Biochemist: The target is a thioesterase from Pseudomonadota, possibly just one domain of it: MTAVSKDRHLVYTCHLPIRWGDMDAYGHVNNAMYFRYMEEARVQMVADWGAADIAAQHEGPVVITAGCTFLKSVVYPNNMRIDCYVGEPGRSSIMSYYELYASSDPEHMVCEGYAKIVWVDHREARSIAIPEKILETIVKRKV

The starting design is a 73-residue minibinder: QRLPEDAGAFLDGPWAALLERNGLADEANRRAFSERMAEVSREFRAQNGDGDEADDELLRLLRRVSDEFVRSH

Predicted complex (target, then binder):
């Protein structure tokens, strides 16, 4: 199965255990938890690119647009694999895409999502160019 | 079961740091914040599209919305 369109490139894979407490009262992973899984994967991916903690520096990446589509319920015990893709970078932004698979049924996607990441100057609330070292690292991570 | 298309976008980076430094990092506030920010972003994109100028305007809007959230909580 082709997981990648020609405009998206796999750059990171995150593995997370699903915890019993992630389930809601109906016995399935709470819908909100999918966003936390994608958040963790994105944080790891961006850290892998060498981006500094933006709270400590006045510039860095932020998410300004995101969404997801839930396809299949997941139950504990399980593990989540999150495949993280990026599109072609713009001057200040890059689209990121997420495919989530549970270890209990690894061939069927349970959730897909996206987020637009923009490099910003927090003091001025405006976009800035993606640092060249970040762009170079992203190229090196493409599978 | 379907999730809202745009929930959760605002749970990392400076958005998470904003919530933490204001004592609002509990699950209920994180959820309410992320849903509000995602709604604002989605509605803005529907009206204004993409590009550096649109992104800059959205960033300013998101900053105003986040400040209001913090003030009201």
């Amino acid at each position: 199965m082709t997981a990648v369109s020609k405009d998206r490139h796999l750059v990171y894979t995150c593995h997370l255990p699903i915890r019993w407490g992630d389930m809601d009262a109906y016995g399935h992973v709470n819908n909100a938890m999918y966003f936390r899984y994608m958040e963790e994967a994105r944080v790891q991916m961006v850290a892998d690119w060498g981006a500094a903690d933006i709270a400590a520096q006045h510039e860095g990446p932020v998410v300004i647009t995101a969404g997801c589509t839930f396809l299949k319920s997941v139950v504990y015990p399980n593990n989540m694999r999150i495949d993280c893709y990026v599109g072609e970078p713009g001057r200040s932004s890059i689209m990121s895409y997420y495919e989530l698979y549970a270890s209990s049924d690894p061939e069927h996607m349970v959730c897909e999502g996206y987020a637009k990441i923009v490099w910003v100057d927090h003091r001025e609330a405006r976009s800035i160019a993606i640092p060249e070292k970040i762009l170079e690292t992203i190229v090196k991570r493409k599978v | 079961q379907r999730l809202p298309e745009d929930a959760g976008a605002f749970l990392d980076g400076p958005w998470a740091a904003l919530l933490e430094r204001n004592g609002l990092a509990d699950e209920a506030n994180r959820r309410a914040f992320s849903e509000r920010m995602a709604e604002v972003s989605r509605e803005f994109r529907a009206q204004n599209g993409d590009g550096d100028e649109a992104d800059d305007e959205l960033l300013r809007l998101l900053r105003r919305v986040s400040d209001e959230f913090v003030r009201s909580h």

Where does it sit?

Structural biologist: Across target strands that include Pro61 to Phe70 and Val118 to Ser127, and against the helix bearing Phe35, Arg36 and Glu39. The binder meets this surface with an opening loop and three helices. Plausible as they may seem, all the structures and binding effects here are computed, not measured.

Biochemist: With that design as the reference, what does swapping the binder's arginine 30 to histidine do?

Structural biologist: Arg30, in helix 2, lies near the target's Arg36, positive beside positive. By the score, the design is about level with the reference, which stays. His30 makes no lasting contact, so relieving that repulsion apparently gains little.

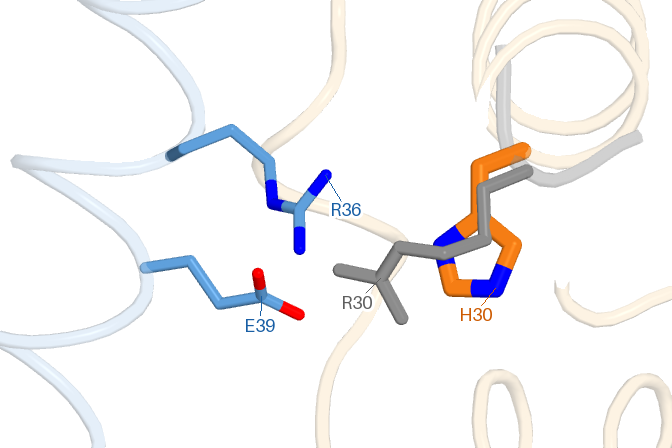
Arginine 30 to histidine near the target's Arg36 and Glu39, with the old side chain gray, the new one orange and target residues blue. These views use one predicted model apiece and draw its polar contacts as dashes; only those that persist from model to model count as bonds in the text.

Biochemist: And aspartate 56 to leucine, in helix 3?

Structural biologist: Asp56 hydrogen-bonds to the target's Ser127, including its backbone. This design is inferior by the score, and its placement is uncertain. Leucine's side chain cannot form those bonds, which probably accounts for the loss.

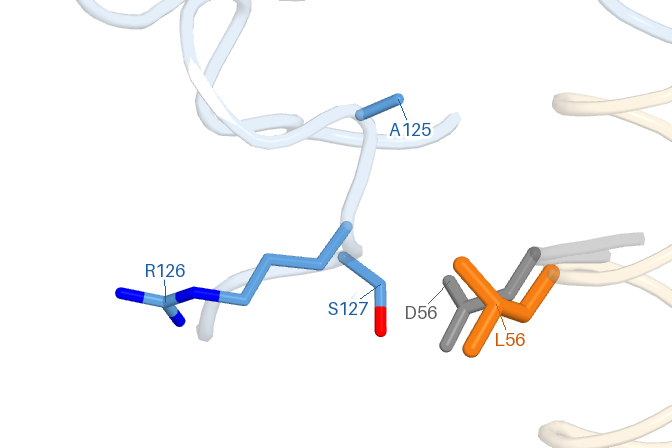
Aspartate 56 to leucine, with the target's Ala125, Arg126 and Ser127.

Biochemist: What about aspartate 52 to proline, in the same helix?

Structural biologist: Asp52 forms a salt bridge with the target's Arg91. The score makes this design far inferior, and no reliable pose emerges. Proline removes the charge and restricts the backbone, and either could be responsible.

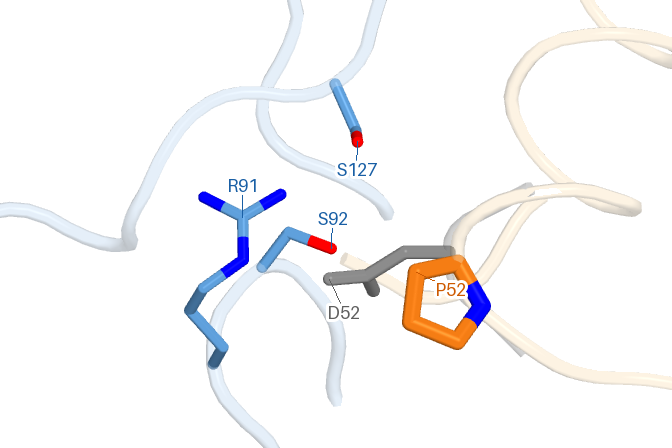
Aspartate 52 to proline, with the target's Arg91, Ser92 and Ser127.

Biochemist: How does glutamine 1 to tryptophan fare?

Structural biologist: Gln1, at the tip of the opening loop, only grazes the target's Phe70. The design is far inferior by the score, with no dependable placement. So faint an original contact doesn't explain so large a drop.

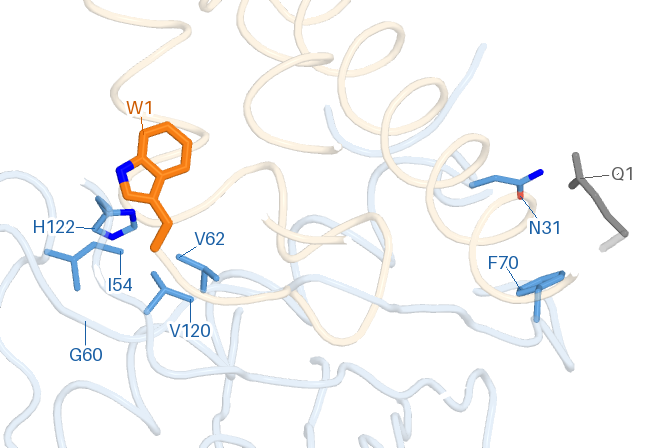
Glutamine 1 to tryptophan, with target residues including Asn31, Val62 and Phe70.

Biochemist: And leucine 3 to tryptophan, further along that loop?

Structural biologist: Leu3 rests against the target's Phe35 and Phe70. The score shows essentially no change, so the reference stands. Trp3 lies on the same two rings, suggesting that this patch accepts extra bulk without rewarding it.

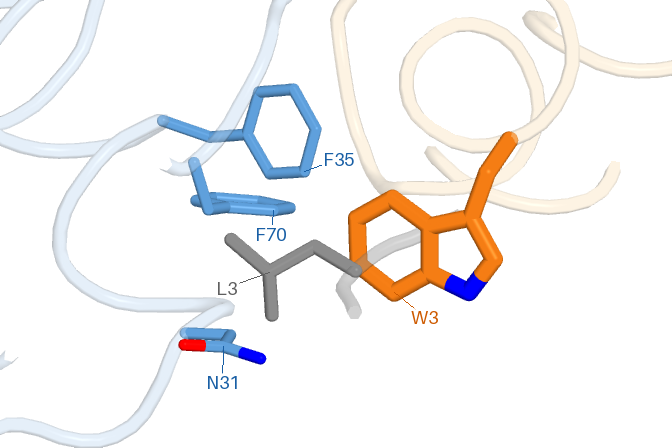
Leucine 3 to tryptophan, with the target's Asn31, Phe35 and Phe70.

Biochemist: Suppose we combine arginine 30 to histidine, arginine 31 to lysine and aspartate 56 to tyrosine.

Structural biologist: Arg30 is near the target's Arg36, Arg31 has no stable partner, and Asp56 bonds to the target's Ser127. Together the swaps are far inferior by the score and leave the pose unresolved. His30 is neutral alone, so I suspect the loss of Asp56, though Lys31 may contribute.

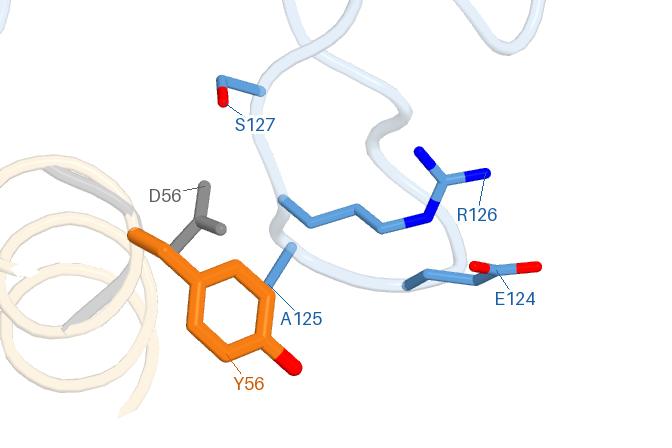
Aspartate 56 to tyrosine, with the target's Glu124, Ala125, Arg126 and Ser127.

Biochemist: What of alanine 7 to glutamate, proline 14 to glutamate and leucine 62 to tryptophan?

Structural biologist: The loop's Ala7 brushes the target's Phe35, Pro14 in helix 1 sits against its Val62 and His122, and Leu62 in helix 3 covers its Ile64. By the score, the design is inferior. It has no trustworthy pose. Charge at one hydrophobic contact or bulk at another could hurt, but the effects can't be separated.

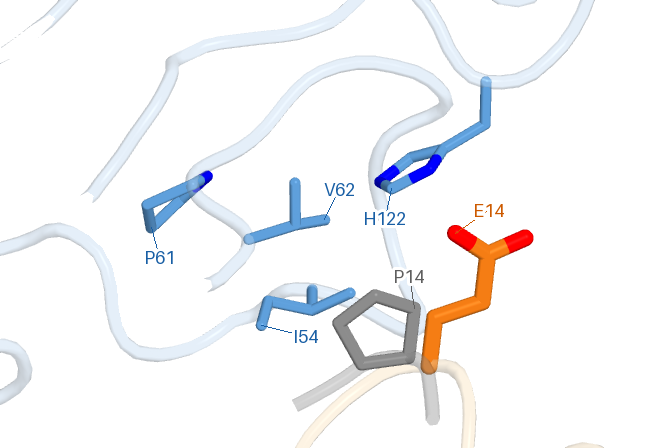
Proline 14 to glutamate, with the target's Pro61, Val62 and His122.

Biochemist: Now leucine 59 to glutamate?

Structural biologist: Leu59, in helix 3, nestles among the target's Ile64, Val120, Ala125 and Arg126. The result is far inferior by the score, and the binder finds no convincing position. Burying a carboxylate among mostly nonpolar groups probably costs too much, even with an arginine nearby.

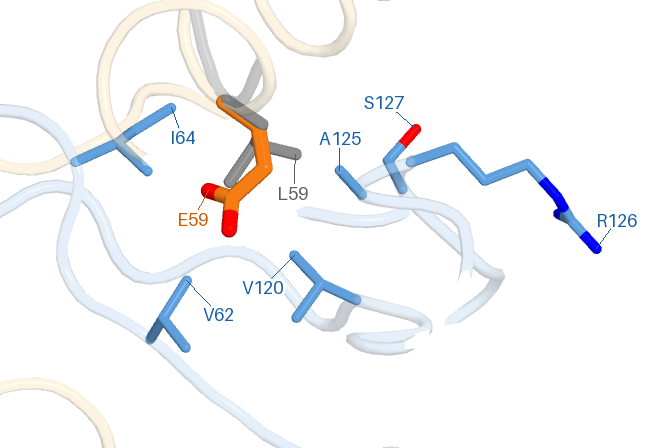
Leucine 59 to glutamate, with the target's Ile64, Val120, Ala125 and Arg126.

Biochemist: Take leucine 3 to arginine, aspartate 56 to glutamate and leucine 58 to phenylalanine together.

Structural biologist: On the target, Leu3 contacts Phe35 and Phe70, Asp56 holds Ser127, and Leu58 leans on Ile64. The score rates this design far inferior, and its pose is unreliable. Glutamate keeps the charge but may be too long for the Ser127 bonds. Either of the other swaps could also disturb the packing.

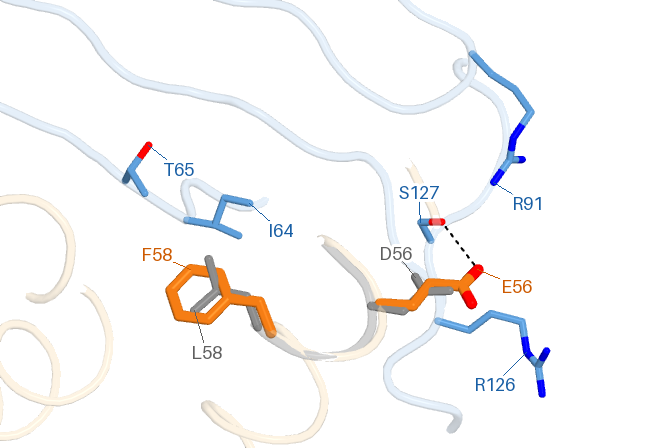
Aspartate 56 to glutamate and leucine 58 to phenylalanine, with the target's Ile64, Thr65, Arg126 and Ser127.

Biochemist: How about arginine 31 to glycine, arginine 45 to glutamine and leucine 59 to glutamine?

Structural biologist: Arg31 makes no regular contact. Arg45, also in helix 2, hydrogen-bonds to the target's Thr65 near its like-charged Lys116, and Leu59 fills the patch by its Val120. This combination is far inferior by the score, with no settled pose. A polar residue at 59 may again be the trouble, but glycine can weaken a helix, and the Thr65 bond is at risk too.

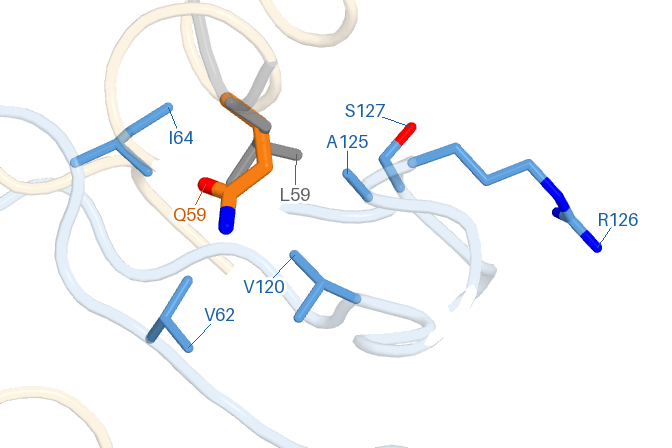
Leucine 59 to glutamine, with the target's Val62, Ile64, Val120 and Ala125.

Biochemist: And aspartate 6 to asparagine, glycine 8 to methionine and aspartate 56 to alanine?

Structural biologist: In the loop, Asp6 skims the target's Ala66 and Gly67, and Gly8 its Phe35 and Arg42. Asp56 has its bonds to Ser127. The design comes out inferior by the score, its placement in doubt. Every design replacing Asp56 loses ground, which points to those bonds, although the loop swaps could share the blame here.

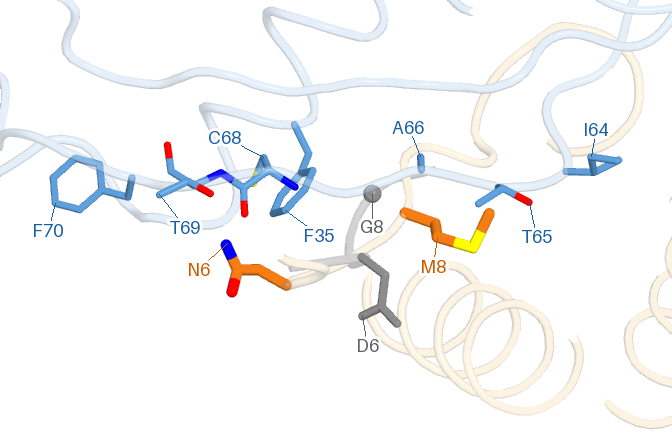
Aspartate 6 to asparagine and glycine 8 to methionine, with the target's Phe35, Ala66, Cys68 and Phe70.

Biochemist: What happens with leucine 11 to threonine?

Structural biologist: Leu11, in the opening loop, is only in light contact with the target's Phe35 and Glu39. By the score this design is superior, and it becomes the reference. Thr11 just grazes Glu39, so the contacts don't explain the gain.

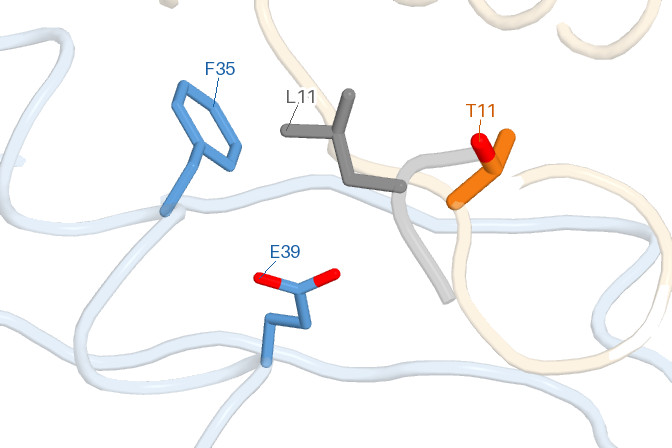
Leucine 11 to threonine, with the target's Phe35 and Glu39.

Biochemist: Keeping Thr11, what about alanine 9 to tryptophan?

Structural biologist: Ala9, in the same loop, lies against the target's Ala66. The score finds this design superior, so the reference now carries both swaps. Trp9 spreads over the target's Val63, Ile64, Thr65 and Ala66. Its broad ring probably buries strand surface that a methyl group cannot reach.

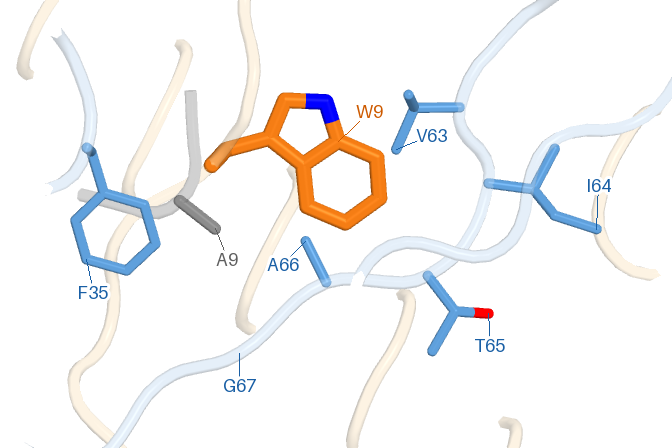
Alanine 9 to tryptophan, with the target's Val63, Ile64, Thr65 and Ala66.

Biochemist: And threonine 11 to asparagine on that background?

Structural biologist: Thr11 has only its glancing contact with the target's Glu39. The design is far inferior by the score, so threonine stays. Asn11 grazes the same residue, while the binder's distant Arg63 loses contact with the target's Ala125. Since threonine beats both leucine and asparagine, its branched shape may help set the loop, but that is a guess.

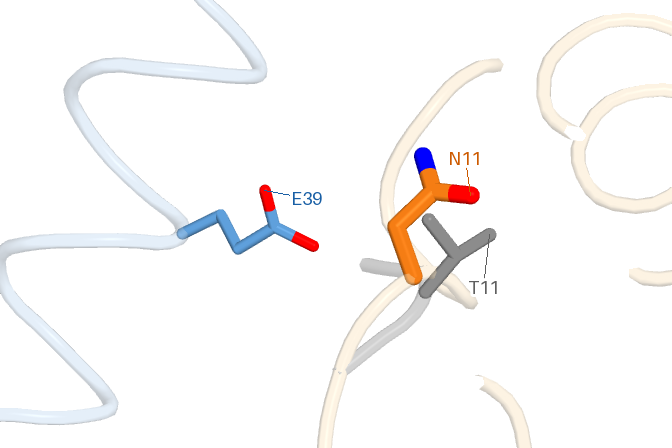
Threonine 11 to asparagine, with the target's Glu39.

Biochemist: What does glutamate 27 to arginine do?

Structural biologist: Glu27, in helix 2, forms a salt bridge with the target's Arg36 in the starting design but hardly reaches it in the reference. Reversing the charge is inferior by the score. Arg27 finds no steady partner, and probably trades a weak attraction to Arg36 for repulsion.

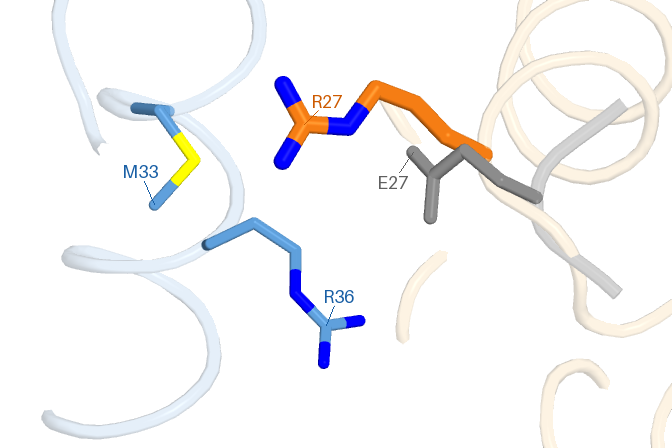
Glutamate 27 to arginine, with the target's Met33 and Arg36.

Biochemist: What about leucine 3 to glutamate, glutamate 5 to alanine and leucine 59 to phenylalanine?

Structural biologist: In the reference, Leu3 just brushes the target's Thr69 and Glu5 its Cys68, while Leu59 contacts its Val120, Ala125 and Arg126. This design is superior by the score and takes over as the reference.

Glu3 lies against the target's Phe70, with a hydrogen bond between their backbones, and Ala5 skims its Cys68 and Thr69. Phe59 covers the target's Val62, Ile64, Val120 and Ala125. Elsewhere, the binder's Arg2 gains contact with Leu71, and its Arg60 replaces Arg63 against Ala125, bonding to that residue's backbone. Better backbone pairing and a fuller hydrophobic patch may both help, but no single swap can take the credit.

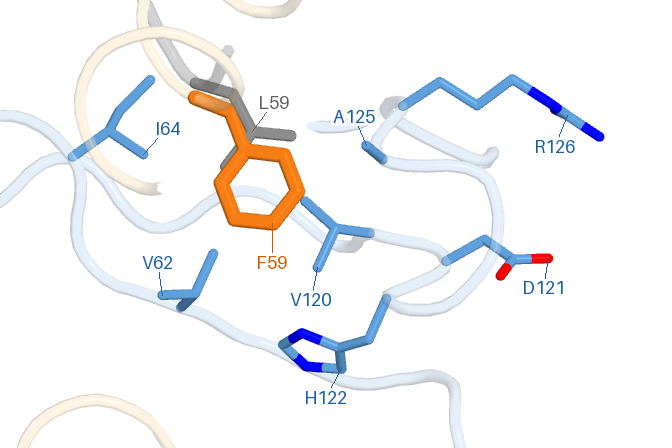
Leucine 59 to phenylalanine, with the target's Val62, Ile64, Val120 and Ala125.

Biochemist: Which design is best overall?

Structural biologist: That one, carrying Glu3, Ala5, Trp9, Thr11 and Phe59. It is far superior to the start by the score, and its interface is predicted with confidence. Its sequence is: QREPADAGWFTDGPWAALLERNGLADEANRRAFSERMAEVSREFRAQNGDGDEADDELFRLLRRVSDEFVRSH

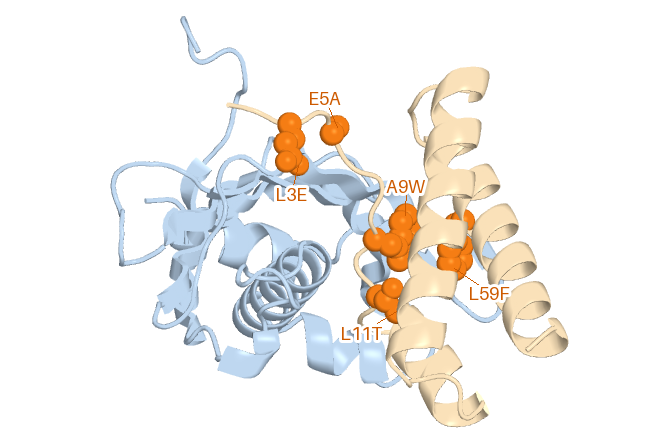
The whole final complex, with the target pale blue, the binder pale orange and side chains that differ from the start as orange spheres.

Biochemist: So what does this target want from a binder?

Structural biologist: The predictions favor hydrophobic cover for its strands. That means tryptophan at binder position 9, over the target's Val63 to Thr65, and leucine or phenylalanine at 59, by its Val120. In the final model, the binder's Leu58 and Leu62 also cover Ile64, while its Phe10, never swapped, sits among the target's Phe35, Met38, Val63 and Tyr98. Binder residues 3 and 6 pair their backbones with the target's Phe70 and Cys68.

Around that core, the predictions favor the binder's Asp56 facing Ser127, its Asp52 facing Arg91, its Glu27 facing Arg36, and threonine at 11. They argue against charge or probably any polar side chain at 59, replacing Asp56, proline at 52, arginine at 27, asparagine at 11 and tryptophan at 1.